# Nanobody edits against a Phytophthora parasitica RxLR effector

The target is an RxLR effector protein from Phytophthora parasitica: MRKRSYVRQKQQILQEFVTKAEEYRLNKWLTNGETTYDVWTKLKLEDIPIDELNQFPAFKTYVKYAQQFDDDAYRNWRAYDHPQMVGNSEKEMSVKLWLWAEHKRPDEYVRMALGLER

The starting nanobody, numbered sequentially along its chain, is: QVQLQESGGGLVQPGGSLRLSCAASGSESQLSFLGWYRQPPGKQREWVATITDNGFKVYADSVKGRFAISRDNAKNTVYLQMNDLKPEDTAVYYCNAFKNTQLSWGQGTQVTVSS

Co-folded model of the target and the binder:
């Protein structure tokens, strides 16, 4: 009993450390103005096949960041001039389309975020 | 769980046309995202086109002006009209859906563009 309790306590402490480290990293990226494409590149996701992305913890980190970035950009999107939502990767862009659909973003917002007219 | 079934692939000459269909089942409501991807021989799967539940359409540069995505919400089906087909369009075409944090792929349909 004491040995099992000790193991569970160590596992809980380790999980809290990983969670806080991830939160710190996401906050730092957001504060530094990193685009979703910057983070995609930092996490080395471009070379991973699109049908395999869900297997990688780095992709989960990207999704959390992209959601936070998008929530921040969306808050006053009609009032702000320059959300930088599109990078140089059609693969990353197609993932953003998944996230915008999940968040129910209006077509006008998606057009603006993609740099498309109207 | 959403299940996707592609159909309409085949062999066609350059300059020809094909219409692909993707029927979705296992969902009670309209899918919020439907897209087409393709996997050319020896290459990774690449994005082709997306249609949202509001009918907004986005295309990859390589197919813009030649392909048209559409959907029939009553049938929960998405279509890809492919015109002016080129040998580089040869691939297995997959449809893709995303709903309630679940990503689904179909089994694929082969499109071969050859003289």
């Amino acid at each position: 009993m004491r040995k099992r309790s000790y193991v569970r306590q160590k596992q809980q402490i380790l999980q809290e450390f990983v969670t806080k480290a991830e939160e710190y990293r996401l906050n730092k990226w957001l504060t530094n103005g990193e685009t979703t494409y910057d983070v995609w590149t930092k996490l080395k996701l471009e070379d991973i096949p699109i049908d395999e992305l869900n297997q990688f913890p780095a992709f989960k980190t990207y999704v959390k960041y992209a959601q936070q970035f998008d929530d921040d950009a969306y808050r006053n999107w009609r009032a702000y001039d320059h959300p930088q939502m599109v990078g140089n990767s059609e693969k990353e862009m197609s993932v953003k389309l998944w996230l915008w659909a999940e968040h129910k973003r209006p077509d006008e917002y998606v057009r603006m975020a993609l740099g498309l007219e109207r | 769980q959403v299940q996707l079934q592609e159909s309409g692939g085949g062999l066609v000459q350059p300059g020809g046309s094909l219409r692909l269909s993707c029927a979705a089942s296992g969902s009670e409501s309209q899918l919020s995202f439907l897209g087409w991807y393709r996997q050319p021989p020896g290459k990774q799967r690449e994005w082709v086109a997306t249609i949202t539940d509001n009918g907004f359409k986005v295309y990859a540069d390589s197919v813009k002006g030649r392909f048209a995505i559409s959907r029939d919400n009553a049938k929960n089906t998405v279509y890809l009209q492919m015109n002016d087909l080129k040998p580089e369009d040869t691939a297995v075409y997959y449809c893709n859906a995303f709903k309630n944090t679940q990503l689904s792929w179909g089994q694929g349909t082969q499109v071969t563009v050859s003289s």

All structures and binding outcomes here come from prediction, not measurement.

## 1. Gln30Glu and Phe56Leu

Gln30Glu with Phe56Leu is expected to raise affinity over the starting design, our first reference. In CDR2, Leu56 gives up the ring's contact with target Leu114 but keeps Asp107, Val110 and Arg111, adding a backbone hydrogen bond to Asp107. CDR1 position 30 has no stable contact either way, so I suspect the leucine matters more. Both edits carry forward.

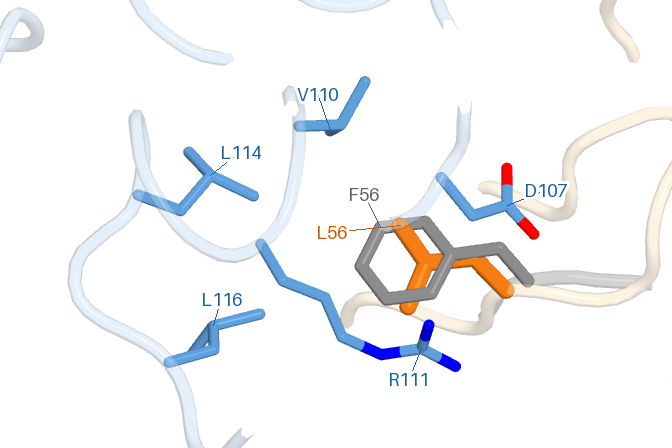
Phe56Leu beside target Asp107, Val110, Arg111 and Leu114, with the old side chain gray, the new orange and the target blue. Here and below, any dashes link polar atoms that lie close in one sampled model; the text goes by what most predictions agree on, which may be fewer bonds.

## 2. Phe33Leu and Leu56Ala

For Phe33Leu with Leu56Ala, the predicted call is reduced binding. In CDR1, Leu33 loses the ring's packing on target Leu97, Trp98 and Ala101. Ala56 still holds target Asp107 but no longer reaches Val110 or Arg111. Either loss could be responsible, and the reference stands.

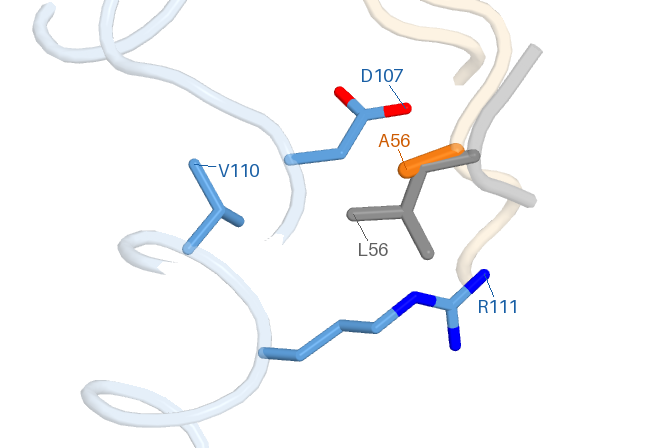
Leu56Ala with target Asp107, Val110 and Arg111.

## 3. Phe33Ala and Leu103Ile

Phe33Ala with Leu103Ile probably improves binding, according to the prediction. Ala33 retains only target Trp98. In CDR3, Ile103 keeps that tryptophan and adds target Asn54, while binder Asn96 also settles against Trp98. The ring at 33 thus looks dispensable, casting suspicion on Ala56 in the previous mutant. This becomes the reference.

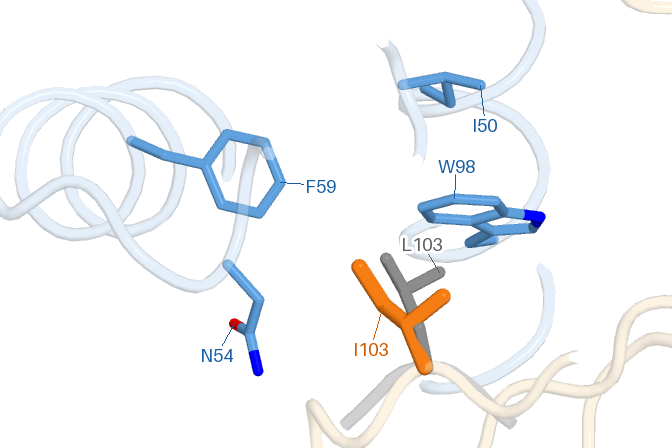
Leu103Ile with target Ile50, Asn54, Phe59 and Trp98.

## 4. Asn54Ser and Lys99Gly

When introduced together, Asn54Ser and Lys99Gly improve predicted binding. The binder's Asn54, in CDR2, only grazes target Arg105 and Asp107, whereas serine hydrogen-bonds to Asp107, plausibly because its short hydroxyl suits the carboxylate. CDR3 position 99 merely brushes target Glu102 before and after, and binder Ala33 slips off target Trp98. Both edits join the reference.

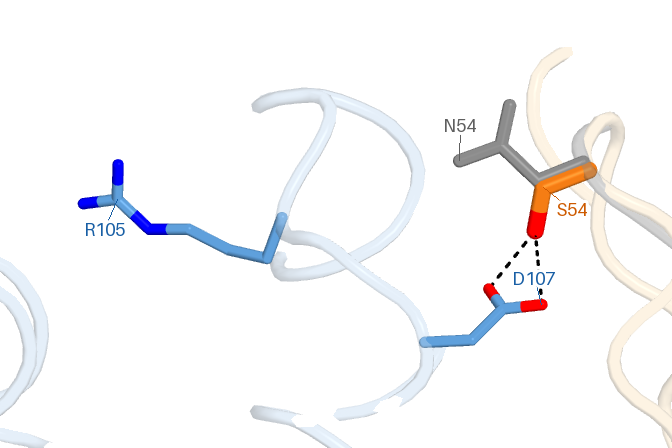
Asn54Ser with target Arg105 and Asp107.

## 5. Ser54Leu and Asn96Arg

Against the reference, Ser54Leu with Asn96Arg is predicted to be far weaker. Leucine's side chain cannot hydrogen-bond to target Asp107. In CDR3, Asn96 both packs on and hydrogen-bonds to target Trp98, but the long arginine only skims target Ile50 and Asn54. Framework Tyr37 also loses its bond to target Ser94.

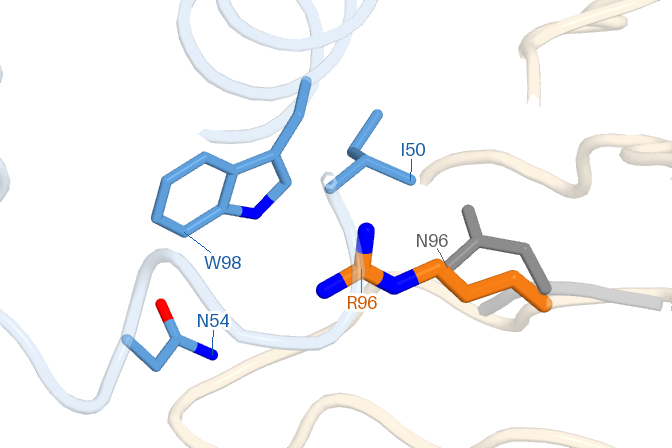
Asn96Arg with target Ile50, Asn54 and Trp98.

## 6. Phe98Tyr and Asn100Arg

In silico, Phe98Tyr with Asn100Arg should lower affinity. Both CDR3 positions loosen their hold on target Glu102: Tyr98 packs only on target Trp98, and Arg100 lacks Asn100's backbone hydrogen bond. A positive charge near the glutamate looks attractive, yet no salt bridge forms.

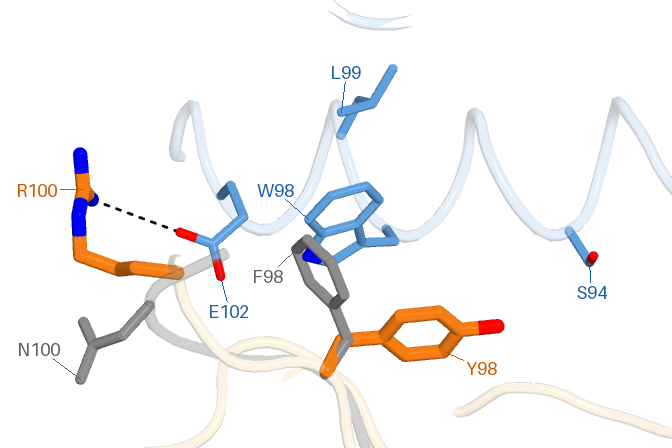
Phe98Tyr and Asn100Arg with target Ser94, Trp98, Leu99 and Glu102.

## 7. Ser32His and Asn96Glu

Ser32His with Asn96Glu is expected to lower affinity. In CDR1, histidine preserves packing on target Ala101 and Glu102 but drops serine's hydrogen bond to Glu102. Glu96 likewise stays against target Trp98 without bonding to it. Packing alone seems a poor substitute for these polar contacts.

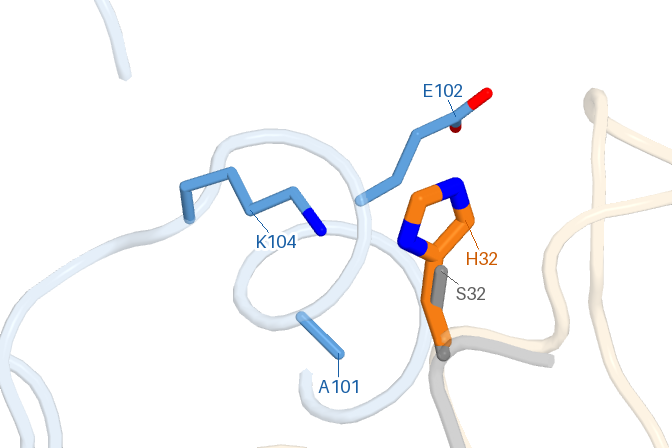
Ser32His with target Ala101, Glu102 and Lys104.

## 8. Ala33Val and Val58Met

Ala33Val with Val58Met draws a prediction of sharply reduced binding. Valine packs on target Trp98 and Ala101, which alanine scarcely reaches, and CDR2 Met58 adds target Leu116 to Leu97 and Leu114. However, binder Ser32 leaves target Ala101 and binder Leu56 leaves target Arg111, so the added bulk may displace its neighbours.

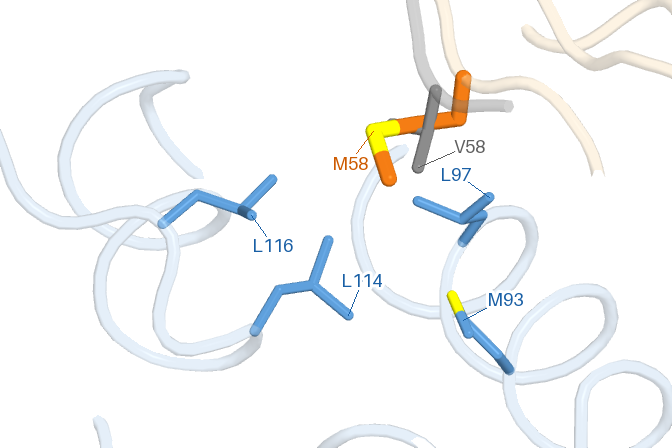
Val58Met with target Met93, Leu97, Leu114 and Leu116.

## 9. Thr50Tyr and Gly99Asn

Thr50Tyr with Gly99Asn probably impairs binding severely, on the model's account. In CDR2, Thr50 rests on target Leu97; tyrosine adds a bond to that residue's backbone and reaches target Trp98. Asn99 stays marginal, like glycine. Binder Ser32 loses its bond to target Glu102 and binder Thr52 leaves target Ala101, perhaps as the price of accommodating the ring.

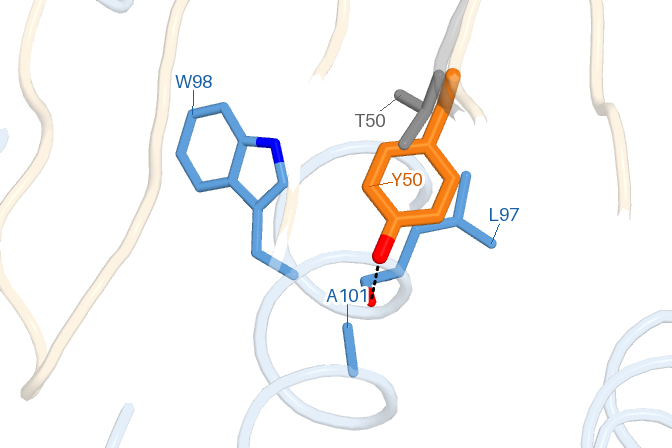
Thr50Tyr with target Leu97, Trp98 and Ala101.

## 10. Ser54Ala and Phe98Trp

Introduced into the reference, Ser54Ala and Phe98Trp impair predicted binding. Alanine removes the hydroxyl that bonds to target Asp107. The new indole trades target Glu102 for Val95, and although it stays on target Trp98, binder Tyr37 and Asn96 lose their respective packing and hydrogen bond there.

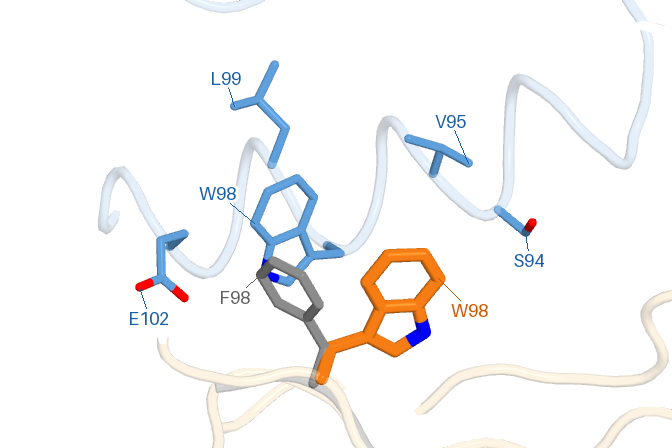
Phe98Trp with target Val95, Trp98 and Glu102.

## 11. Ser54Asp and Asn100Ser

Ser54Asp with Asn100Ser comes out far weaker than the reference in the prediction. Asp54 replaces the hydrogen bond to target Asp107 with a nearby negative charge, presumably repulsive, and Ser100 loses the backbone bond to target Glu102. New bonds from binder Thr52 and Leu56 to Asp107 apparently cannot compensate.

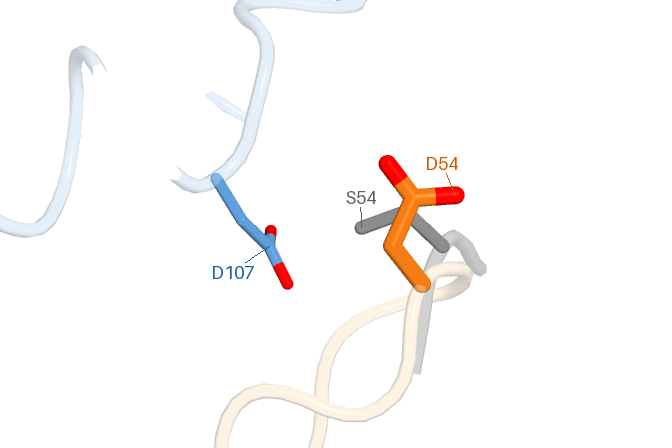
Ser54Asp with target Asp107.

## 12. Ser32Tyr and Phe98Leu

In silico, Ser32Tyr with Phe98Leu should reduce affinity. Tyr32 extends its packing to target Lys104 but, like histidine, forfeits the bond to target Glu102. Leu98 keeps target Trp98 and misses Glu102, and binder Thr101 loses its backbone bond to the same glutamate, which looks increasingly important.

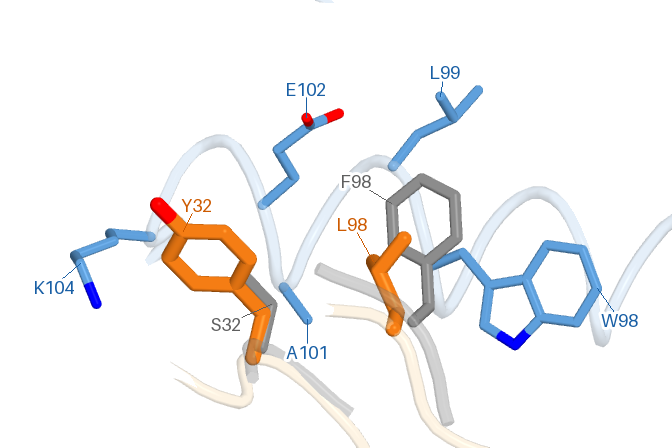
Ser32Tyr and Phe98Leu with target Trp98, Ala101, Glu102 and Lys104.

## 13. Thr50Ser and Ile103Phe

Thr50Ser with Ile103Phe is expected to lower affinity substantially. Without threonine's methyl, Ser50 hardly reaches target Leu97. Phe103 leaves target Trp98 for Ile50, Leu53, Phe59 and Ser94, with a backbone bond to target Asn54. The whole nanobody shifts, so these new contacts may come at the expense of the overall fit.

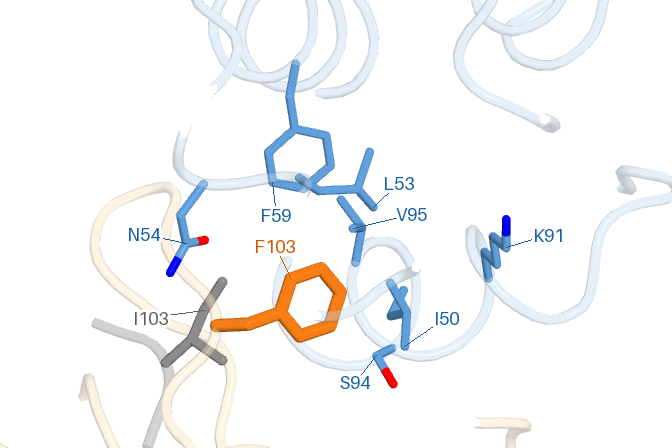
Ile103Phe with target Ile50, Leu53, Asn54, Phe59 and Ser94.

## 14. Thr50Leu and Ile103Met

With Thr50Leu and Ile103Met, the predicted call is weaker binding. Leu50 packs on target Leu97 as threonine does, while Met103 exchanges target Asn54 and Trp98 for Ile50. Binder Tyr37 and Asn96 also loosen from Trp98, suggesting that branched isoleucine better supports this cluster.

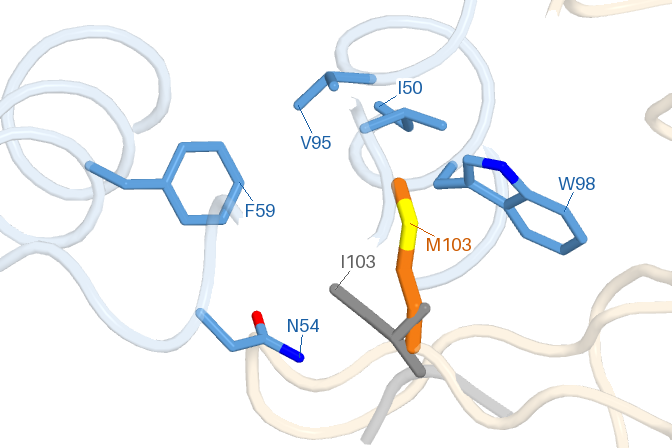
Ile103Met with target Ile50, Asn54 and Trp98.

## 15. Ser54Tyr and Gly99Arg

Ser54Tyr with Gly99Arg probably impairs binding, the prediction says. Tyrosine offers a hydroxyl, but seemingly too far out: it only brushes target Lys104 and Asp107, and serine's bond is gone. Arg99, like the original lysine, makes no salt bridge with target Glu102.

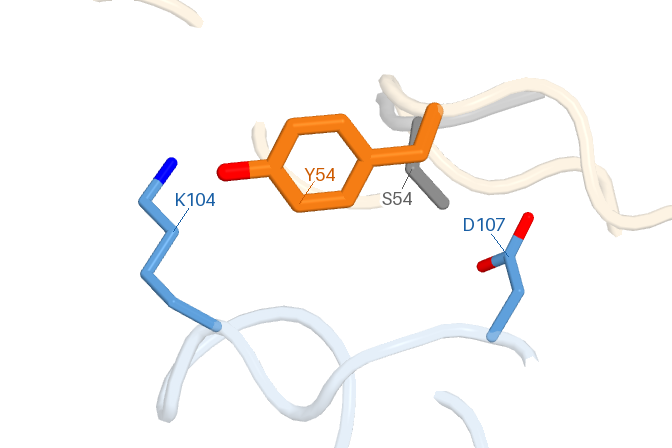
Ser54Tyr with target Lys104 and Asp107.

## 16. Ser54Asn and Val58Met

When introduced together, Ser54Asn and Val58Met greatly impair predicted binding. Restoring asparagine sacrifices the bond to target Asp107. Met58 again reaches target Leu116 while binder Leu56 loses target Arg111. Both methionine mutants fare very poorly, which implicates that edit, although it never appears alone.

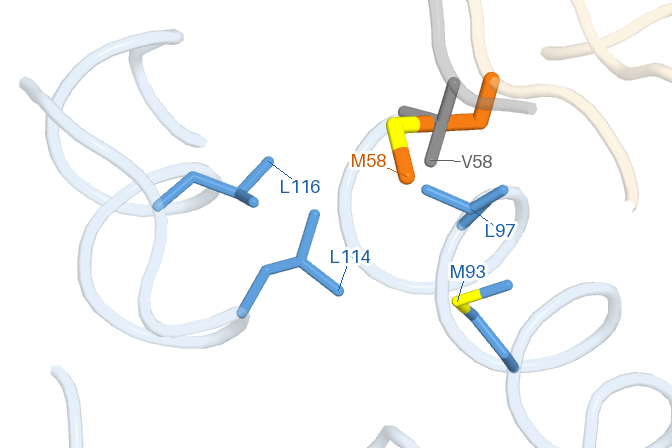
Val58Met with target Met93, Leu97, Leu114 and Leu116.

## What the target wants

The best design is mutant 4, predicted to bind far better than the start, with a confidently modelled interface. It carries Gln30Glu, Phe33Ala, Asn54Ser, Phe56Leu, Lys99Gly and Leu103Ile: QVQLQESGGGLVQPGGSLRLSCAASGSESELSALGWYRQPPGKQREWVATITDSGLKVYADSVKGRFAISRDNAKNTVYLQMNDLKPEDTAVYYCNAFGNTQISWGQGTQVTVSS

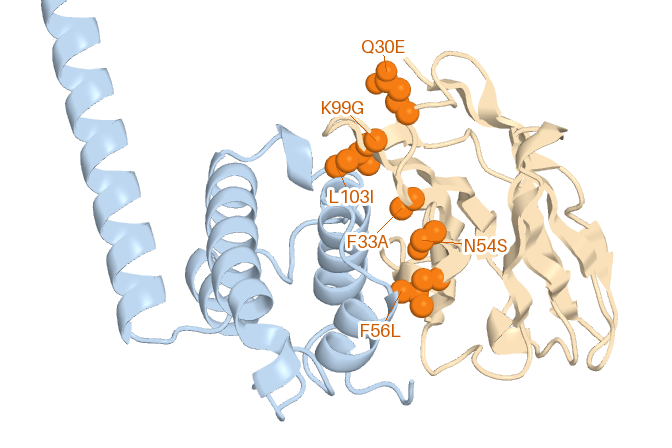
The final complex, with the target pale blue, the binder pale orange and changed side chains as orange spheres.

The unedited framework supplies much of the interface. Binder Tyr37 and Trp47 cover the target helix around Ser94, while binder Gln44, Arg45 and Trp105 hold the target loop from Asp47 to Asp51, including an Arg45 salt bridge to Asp51.

Because edits come in pairs, individual preferences are inferences. The predictions favor small polar binder residues at hydrogen-bonding sites: Ser54 for target Asp107, Ser32 and the backbone of Asn100 for target Glu102, and Asn96 for target Trp98. For packing, they favor binder Thr50 and Val58 on target Leu97, Leu56 on target Val110 and Arg111, and Phe98 and Ile103 on target Trp98, with binder positions 33 and 99 kept small.

They disfavor extra bulk at binder positions 32, 50, 58 and 103, an acid facing target Asp107, and arginines that find no partner. Above all, they favor preserving the hydrogen bonds to target Trp98, Glu102 and Asp107 over reaching additional surface.